Scientist: The target is cytochrome c oxidase assembly factor 5, with this sequence: MAEISEETTTPAQACNALRKELVNCLHMSDCMKKDGKTMGECMKKEADGVSTECRATIYSFYECRRSMLDMRTRFRGRKEV

The starting design is a 92-residue minibinder: GPFNLRPMTEEEIAELEAAIDRVSSDPELSPEEARRLLLEHAAINPLVVLERLGIGAVPSEEEFAAMSPEEQEEFVEDMIDTYVELVREGNQ

Folding the sequences together gives this model.
């Protein structure tokens, strides 16, 4: 973590480590490796063969993206709400 | 704005689930078509769509309604675009 700049901290980049982590955990899951299902099929909350840790990573990724948008919205337009 | 928050009927939910299955499984469906398909269902109720995609960070109706129409559109489109990119990239 050498430096931080506004131009490198887009929503996609700020959450990029979590994105890579969720792709990896789904690829390594029994859902994809043993059952041969697609990533989209395995992302469904009812899909078997996806670890609780991987589910938490998916949740964290989307929470990260929501937080970046929510923080931008509250900071720019509604900071006194 | 382009979004409502009315409850989806059983038939609309079944159509949404079929659309999600197509987006997650059909390699011939283009990313643009996948995005458009999910956004069509999101016009009825974007929060239901996001929940059915497996996204656990879905805002409440109150939080969503507090966004401006432009912010609602940006949020919903970002979540759907990200989902489509993930499932298309991860299947390759």
């Amino acid at each position: 973590m050498a430096e931080i700049s506004e131009e490198t901290t887009t929503p996609a980049q700020a959450c990029n480590a979590l994105r890579k982590e969720l792709v990896n955990c789904l690829h390594m899951s029994d859902c994809m490796k043993k059952d041969g299902k697609t990533m989209g099929e395995c992302m469904k909350k009812e899909a078997d063969g996806v670890s609780t840790e991987c589910r938490a990573t998916i949740y964290s990724f989307y929470e990260c993206r929501r937080s970046m948008l929510d923080m931008r919205t509250r900071f720019r337009g509604r900071k006194e709400v | 704005g382009p979004f409502n928050l009315r409850p989806m009927t059983e038939e609309e939910i079944a159509e949404l689930e079929a659309a999600i299955d197509r987006v997650s499984s059909d390699p011939e469906l283009s990313p643009e078509e996948a995005r458009r398909l999910l956004l069509e269902h999101a016009a009825i109720n974007p929060l239901v769509v996001l929940e059915r995609l497996g996204i656990g960070a879905v805002p409440s109706e109150e939080e969503f309604a507090a966004m401006s129409p432009e912010e609602q559109e940006e949020f919903v489109e970002d979540m759907i675009d990200t989902y489509v990119e993930l499932v298309r990239e991860g299947n390759q």

How does it sit on the target?

Colleague: All the structures and binding outcomes here are computed predictions, not measurements. The binder's fifth helix supplies most of the interface. Its Phe75, Met79, Thr82, Tyr83 and Leu86 cover a surface that includes target Leu22, Met43, Phe61, Tyr62 and Leu69, while its acidic residues pair with target Arg19, Arg65 and Arg72. A binder loop lies against target Tyr59 and Tyr62, and acids on the first, third and fourth helices reach target Lys44, Lys45 and Arg66.

Scientist: That design is the current lead, then. What about the binder changes Y83M and V87M, in the fifth helix?

Colleague: Tyr83 rests on target Met43, and Val87 on target Gly40. The pair is predicted to be severely damaging. No reliable bound arrangement emerges, perhaps because flexible methionines fit less snugly than a ring and a compact branched side chain.

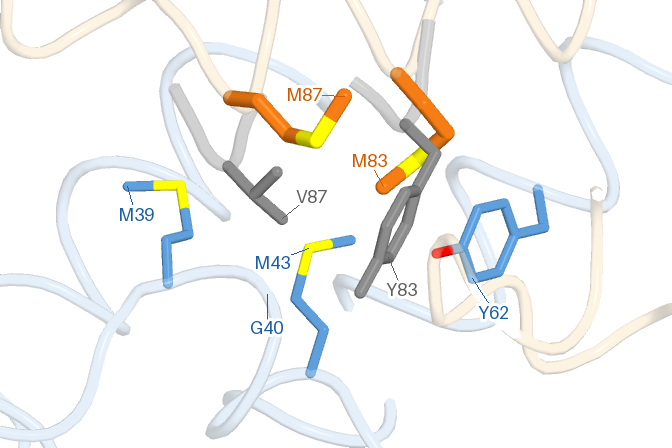
Y83M and V87M near target Gly40 and Met43, with old side chains gray, new ones orange and target residues blue. The close-ups each come from a single predicted structure, whose polar contacts are dashed; the description keeps to bonds found in a majority of the models.

Scientist: What happens with G56D in the loop, plus T82E, Y83Q and V87S?

Colleague: Gly56 grazes target Tyr59. Thr82 contacts target Phe61 and Tyr62 and hydrogen-bonds to Arg65, while Tyr83 and Val87 cover target Met43 and Gly40. This variant is expected to hurt badly. Asp56 meets target Lys45 and Tyr59, Glu82 pairs with target Arg19 and Arg65, and Gln83 hydrogen-bonds to target Tyr62. However, Ser87 hardly reaches the target, and binder Gly90 loses its backbone hydrogen bond to target His27. The new polar contacts may not repay the lost packing.

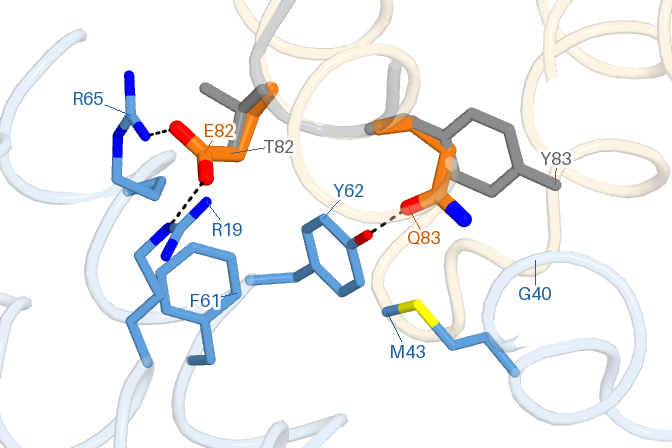
T82E and Y83Q among target Arg19, Met43, Tyr62 and Arg65.

Scientist: And G54A, A57F, E71H and E85A?

Colleague: In the loop, Gly54 skims target Met43 and Ile58, and Ala57 sits against target Tyr59 and Glu63, its backbone bonded to Arg66. Glu71 touches target Thr73, and Glu85 pairs with target Arg19. The set is predicted to be very damaging, leaving no dependable pose. Crowding of the loop or the missing salt bridge could be responsible.

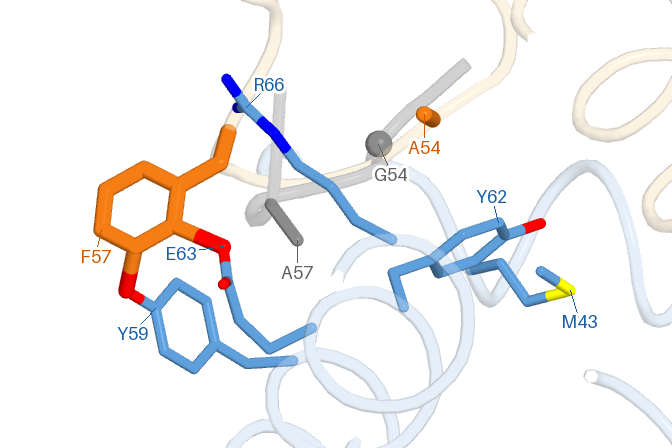
A57F and G54A beside target Met43, Tyr59 and Glu63.

Scientist: Suppose the changes are G56R and E85D.

Colleague: Gly56 brushes target Tyr59, and Glu85 forms that salt bridge to target Arg19. These are expected to hurt greatly, and the binder's placement becomes uncertain. The loop may need glycine's flexibility, or the shorter acid may fall short of its partner.

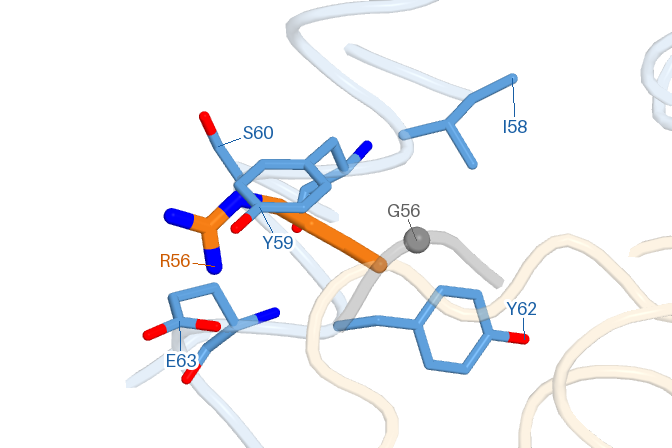
G56R laid onto the earlier design's pose, near target Ile58 and Tyr59.

Scientist: How about A57Q with N91A?

Colleague: Ala57 holds the loop against target Tyr59, Glu63 and Arg66, while Asn91, near the binder's end, lightly touches target Thr38 and Met39. The combination is predicted to be highly damaging. Without a credible complex, there are no new contacts to explain why.

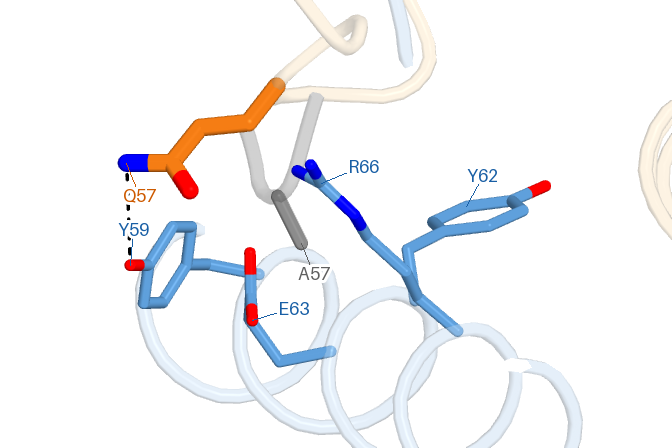
A57Q beside target Tyr59, Glu63 and Arg66.

Scientist: What do S25W, E63D, M79W and N91Y do?

Colleague: Ser25 and Asn91 lie at the fringe, by target Thr38. Binder Glu63 pairs with target Arg66, and Met79 leans on target Tyr62 and Arg65. This is expected to hurt severely. The binder finds no convincing position, possibly because three large aromatics are too much to accommodate.

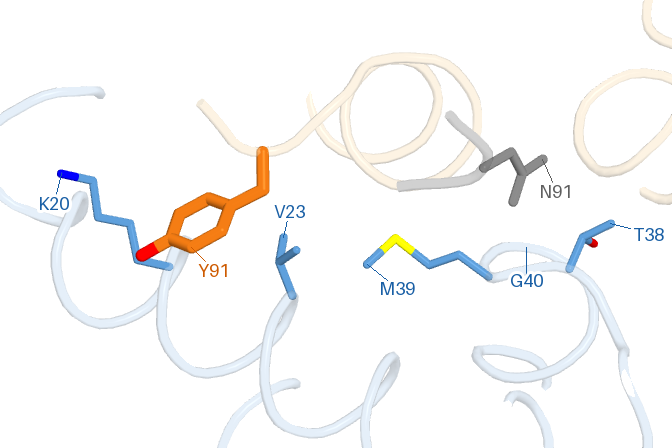
N91Y laid onto the earlier design's pose, near target Thr38 and Met39.

Scientist: And M79A together with T82F?

Colleague: Both original residues contact target Tyr62 and Arg65, and Thr82 also meets target Phe61. Replacing them is predicted to be very damaging, with no trustworthy pose. Alanine offers less packing surface and phenylalanine cannot make threonine's hydrogen bond, so either could contribute.

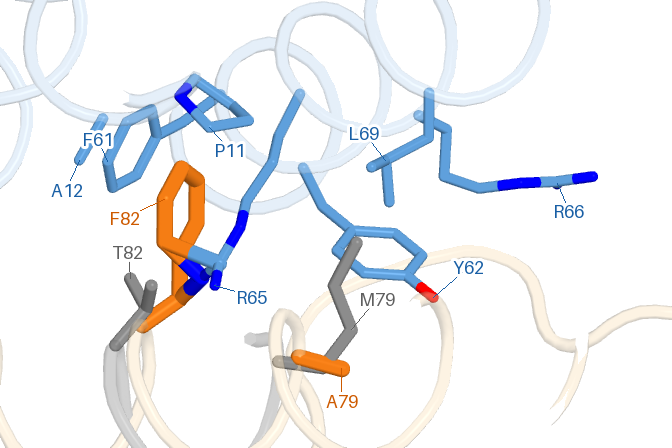
T82F and M79A facing target Phe61, Tyr62 and Arg65.

Scientist: What about D21E in the first helix and F75M in the fifth?

Colleague: Asp21 pairs with target Lys44, and Phe75 lies on target Arg66 and Leu69. The variant is expected to hurt a great deal, and its docking is unresolved. Charge and hydrophobic character are preserved, which suggests that length or shape matters at one of these sites.

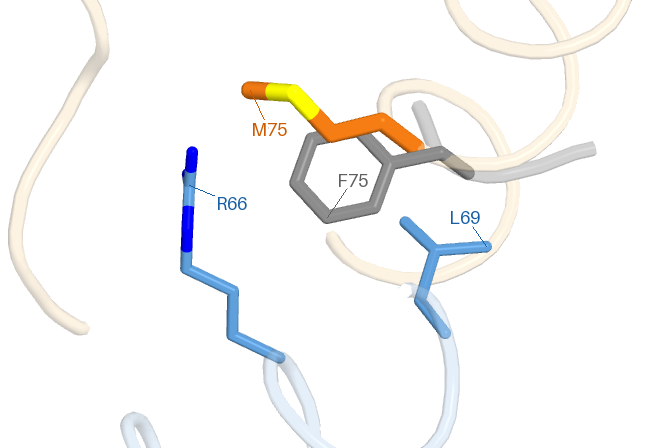
F75M next to target Arg66 and Leu69.

Scientist: How does F75Y fare with G90I?

Colleague: Phe75 covers target Arg66 and Leu69, and the Gly90 backbone hydrogen-bonds to target His27. Together they are predicted to be severely damaging. No clear binding mode remains. Isoleucine might obstruct the close approach glycine allows, though the tyrosine's effect can't be separated.

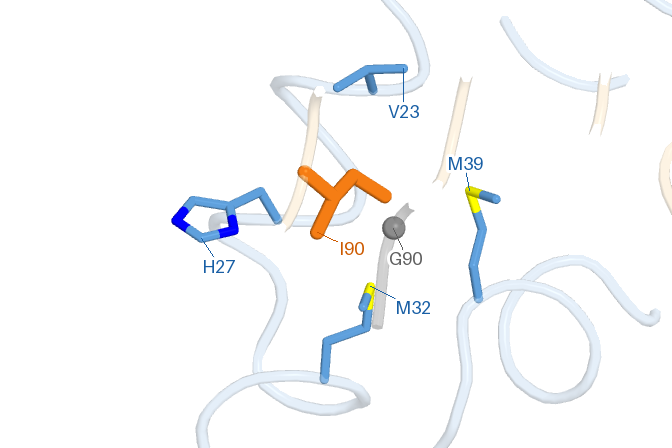
G90I near target Val23, His27 and Met39.

Scientist: And E63I with G90P?

Colleague: Binder Glu63 forms a salt bridge with target Arg66, and Gly90 bonds to target His27. This is expected to hurt, though less than the preceding variants. Neither new residue keeps a steady contact. Binder Glu74 and Leu86 gain packing against target Leu69 and Met43, apparently too little to offset two lost polar links.

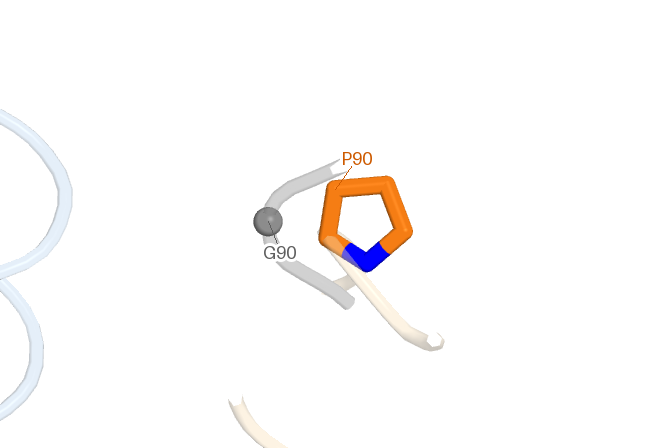
G90P, with the old binder laid onto the new pose and no target residue close enough to draw.

Scientist: Consider I20V, D21I, F75Y and L86W.

Colleague: Ile20 grazes target Lys44, which Asp21 pairs with. Phe75 lies on target Arg66 and Leu69, and Leu86 nestles among target Arg19, Leu22 and Phe61. The changes are predicted to be highly damaging, and no reliable complex forms. Tryptophan may overfill the leucine's site, and isoleucine cannot keep the salt bridge.

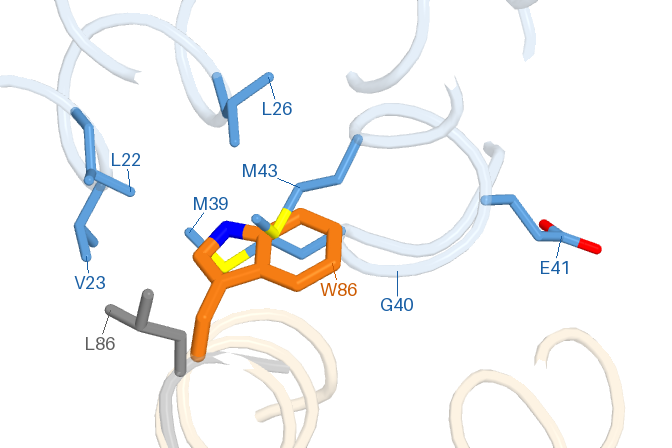
L86W laid onto the earlier design's pose, near target Leu22, Val23 and Met43.

Scientist: What of S24K, S25Y, G54F and G56I?

Colleague: Ser24 rests on target Gly40, and Ser25 skims target Thr38. The loop glycines make glancing contact with target Met43, Ile58 and Tyr59. This variant is expected to hurt badly, leaving the pose in doubt. All four residues grow, so crowding is plausible.

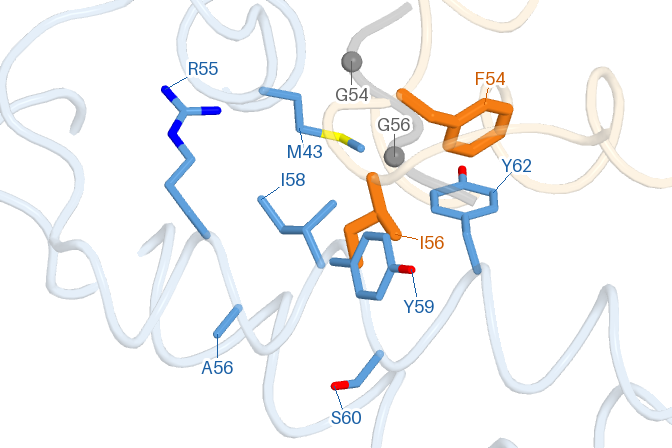
G56I and G54F laid onto the earlier design's pose, by target Met43, Ile58 and Tyr59.

Scientist: And A57V with M79L?

Colleague: Ala57 contacts target Tyr59, Glu63 and Arg66, and Met79 spans target Tyr62 and Arg65. The pair is predicted to be damaging. Val57 keeps its backbone bond and adds packing with target Tyr62 and Arg66, but Leu79 no longer reaches target Arg65, and binder Gly90 releases target His27. Those losses may outweigh the fuller loop contact.

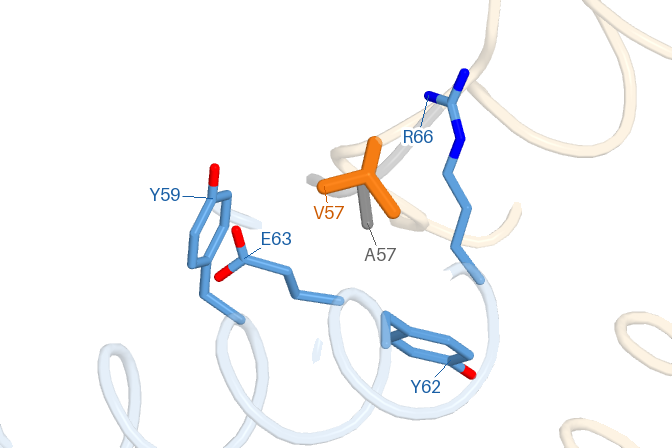
A57V against target Tyr59, Tyr62, Glu63 and Arg66.

Scientist: What comes of E63H, F75D, Y83F and G90A?

Colleague: Binder Glu63 and Phe75 both engage target Arg66, Tyr83 meets target Met43, and Gly90 bonds to target His27. These are expected to hurt severely, and the binder can't be placed with confidence. Giving up a salt bridge and an aromatic surface around the same arginine is one possible cause.

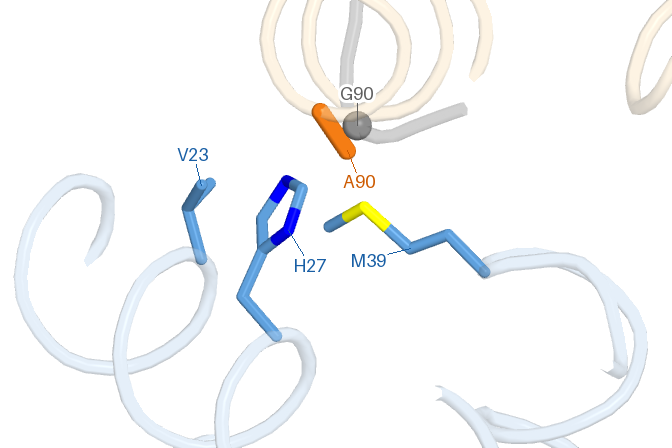
G90A near target Val23, His27 and Met39.

Scientist: How about D78E and T82D?

Colleague: Asp78 pairs with target Arg65 and touches Leu69. One turn along, Thr82 hydrogen-bonds to the same arginine and contacts target Phe61 and Tyr62. This variant is predicted to be advantageous and becomes the current lead. Glu78 keeps its contacts and also reaches target Arg72. Asp82 gives up target Tyr62 but stays on Phe61 and forms a salt bridge with Arg65. Two acids probably complement this basic patch well, though neither change is isolated.

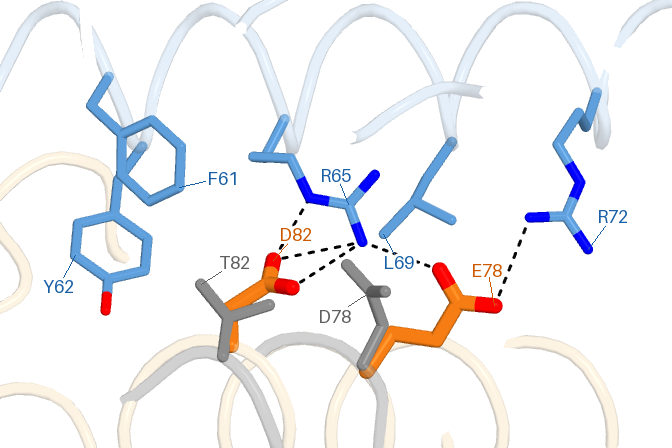
T82D and D78E with target Phe61, Arg65, Leu69 and Arg72.

Scientist: From that design, what do I55A and D82F do?

Colleague: Ile55, in the loop, lies on target Tyr62, and Asp82 pairs with target Arg65. The changes are expected to hurt greatly. Ala55 still touches that tyrosine, and Phe82 meets target Arg19, Phe61 and Tyr62, but the salt bridge is gone. Aromatic packing seems unable to make up for the lost charge and smaller loop residue.

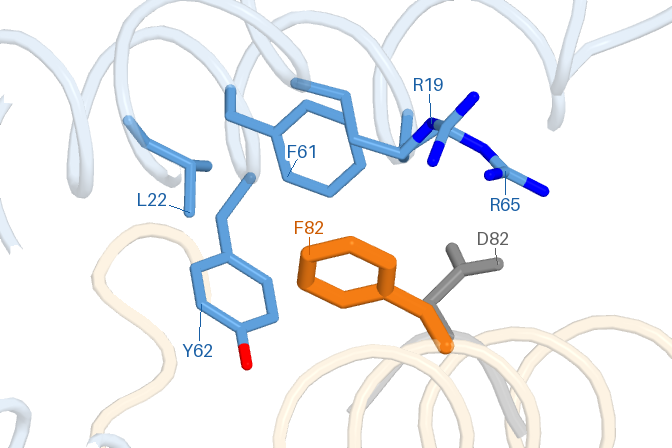
D82F among target Arg19, Phe61, Tyr62 and Arg65.

Scientist: And E17D, S24M, E51R and E89K?

Colleague: In the current lead, Glu17, Glu51 and Glu89 pair with target Lys44, Lys45 and Arg19, respectively, and Ser24 sits on target Gly40. The set is predicted to be very damaging, with no dependable arrangement. Two charge reversals facing basic residues probably replace attraction with repulsion.

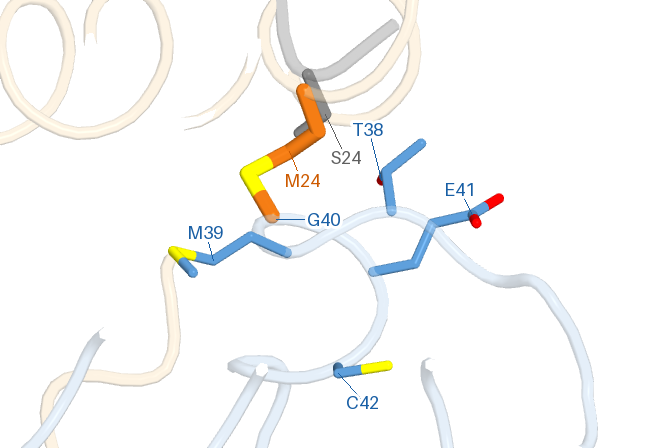
S24M laid onto the earlier design's pose, near target Thr38, Gly40 and Glu41.

Scientist: What about S24N with V58L?

Colleague: Ser24 touches target Gly40, and Val58, in the loop, just reaches target Arg66. This is expected to help, and both changes join the current lead. Asn24 adds a hydrogen bond to the backbone of target Gly40, while Leu58 stays peripheral. Binder Ala57 regains its backbone bond to target Arg66, although Asp21 loses target Lys44 and Met79 loses target Tyr62. The added hydrogen bonds may account for the gain.

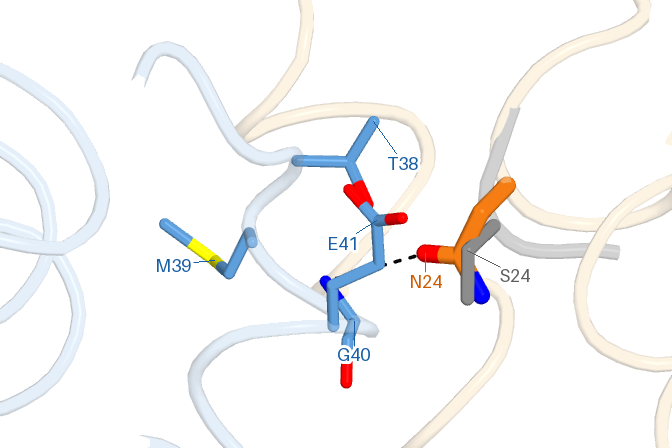
S24N beside target Thr38, Met39, Gly40 and Glu41.

Scientist: How do E51D, R52D, E73R and D81A fare?

Colleague: In the third helix, Glu51 now only brushes target Lys45, and Arg52 pairs with target Glu46 but sits near the positive Lys44. Glu73 and Asp81, in the fifth helix, have no steady target contact. The variant is predicted to be advantageous, and all four are carried forward. Asp51 forms a salt bridge with target Lys45. Asp52 engages target Lys44 through a salt bridge and a backbone hydrogen bond, despite the nearby negative Glu46. Arg73 and Ala81 stay off the interface. Binder Val87 gains packing with target Met39, while Asn24 and Asn91 lose some of theirs. Matching the two lysines is the likeliest benefit, but the changes aren't separated.

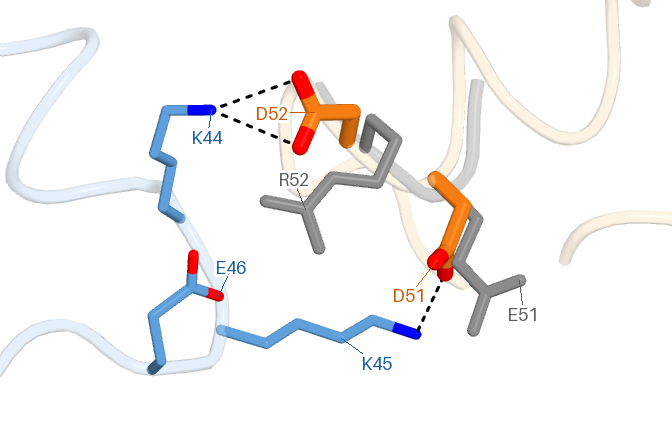
R52D and E51D facing target Lys44, Lys45 and Glu46.

Scientist: Which design is best overall?

Colleague: The one carrying S24N, E51D, R52D, V58L, E73R, D78E, D81A and T82D. It is predicted to bind far better than the start, with a confidently modelled interface. Its sequence is: GPFNLRPMTEEEIAELEAAIDRVNSDPELSPEEARRLLLEHAAINPLVVLDDLGIGALPSEEEFAAMSPEEQREFVEEMIADYVELVREGNQ

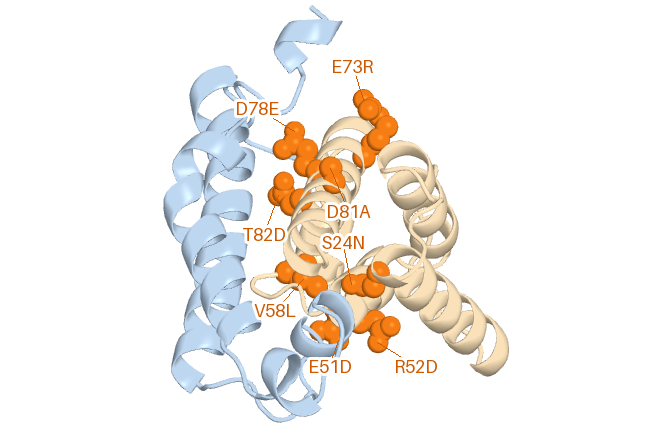
The final complex, with the target pale blue, the binder pale orange and side chains that differ from the start as orange spheres.

Scientist: So what does this target want from a binder?

Colleague: The predictions favor acids arranged around a closely fitted hydrophobic center. Binder Glu78 and Asp82 share target Arg65, while Glu63, Glu71, Glu74 and Glu89 meet target Arg66, Arg78, Arg72 and Arg19, respectively. Binder Glu17 and Asp52 pair with target Lys44, and Asp51 with target Lys45.

For packing, they favor keeping binder Leu86 against target Leu22 and Phe61, Tyr83 on target Met43, Met79 along target Arg65 and Ile55 on target Tyr62. Small residues at binder positions 57 and 90 make backbone hydrogen bonds to target Arg66 and His27, and an amide at 24 reaches the backbone of target Gly40.

They disfavor variants that put positive charges opposite the target's basic residues, replace binder glycines 54, 56 or 90, alter Phe75, or add large aromatics at binder positions 79, 82 or 86. Because every variant combines changes, these preferences are inferences about individual positions.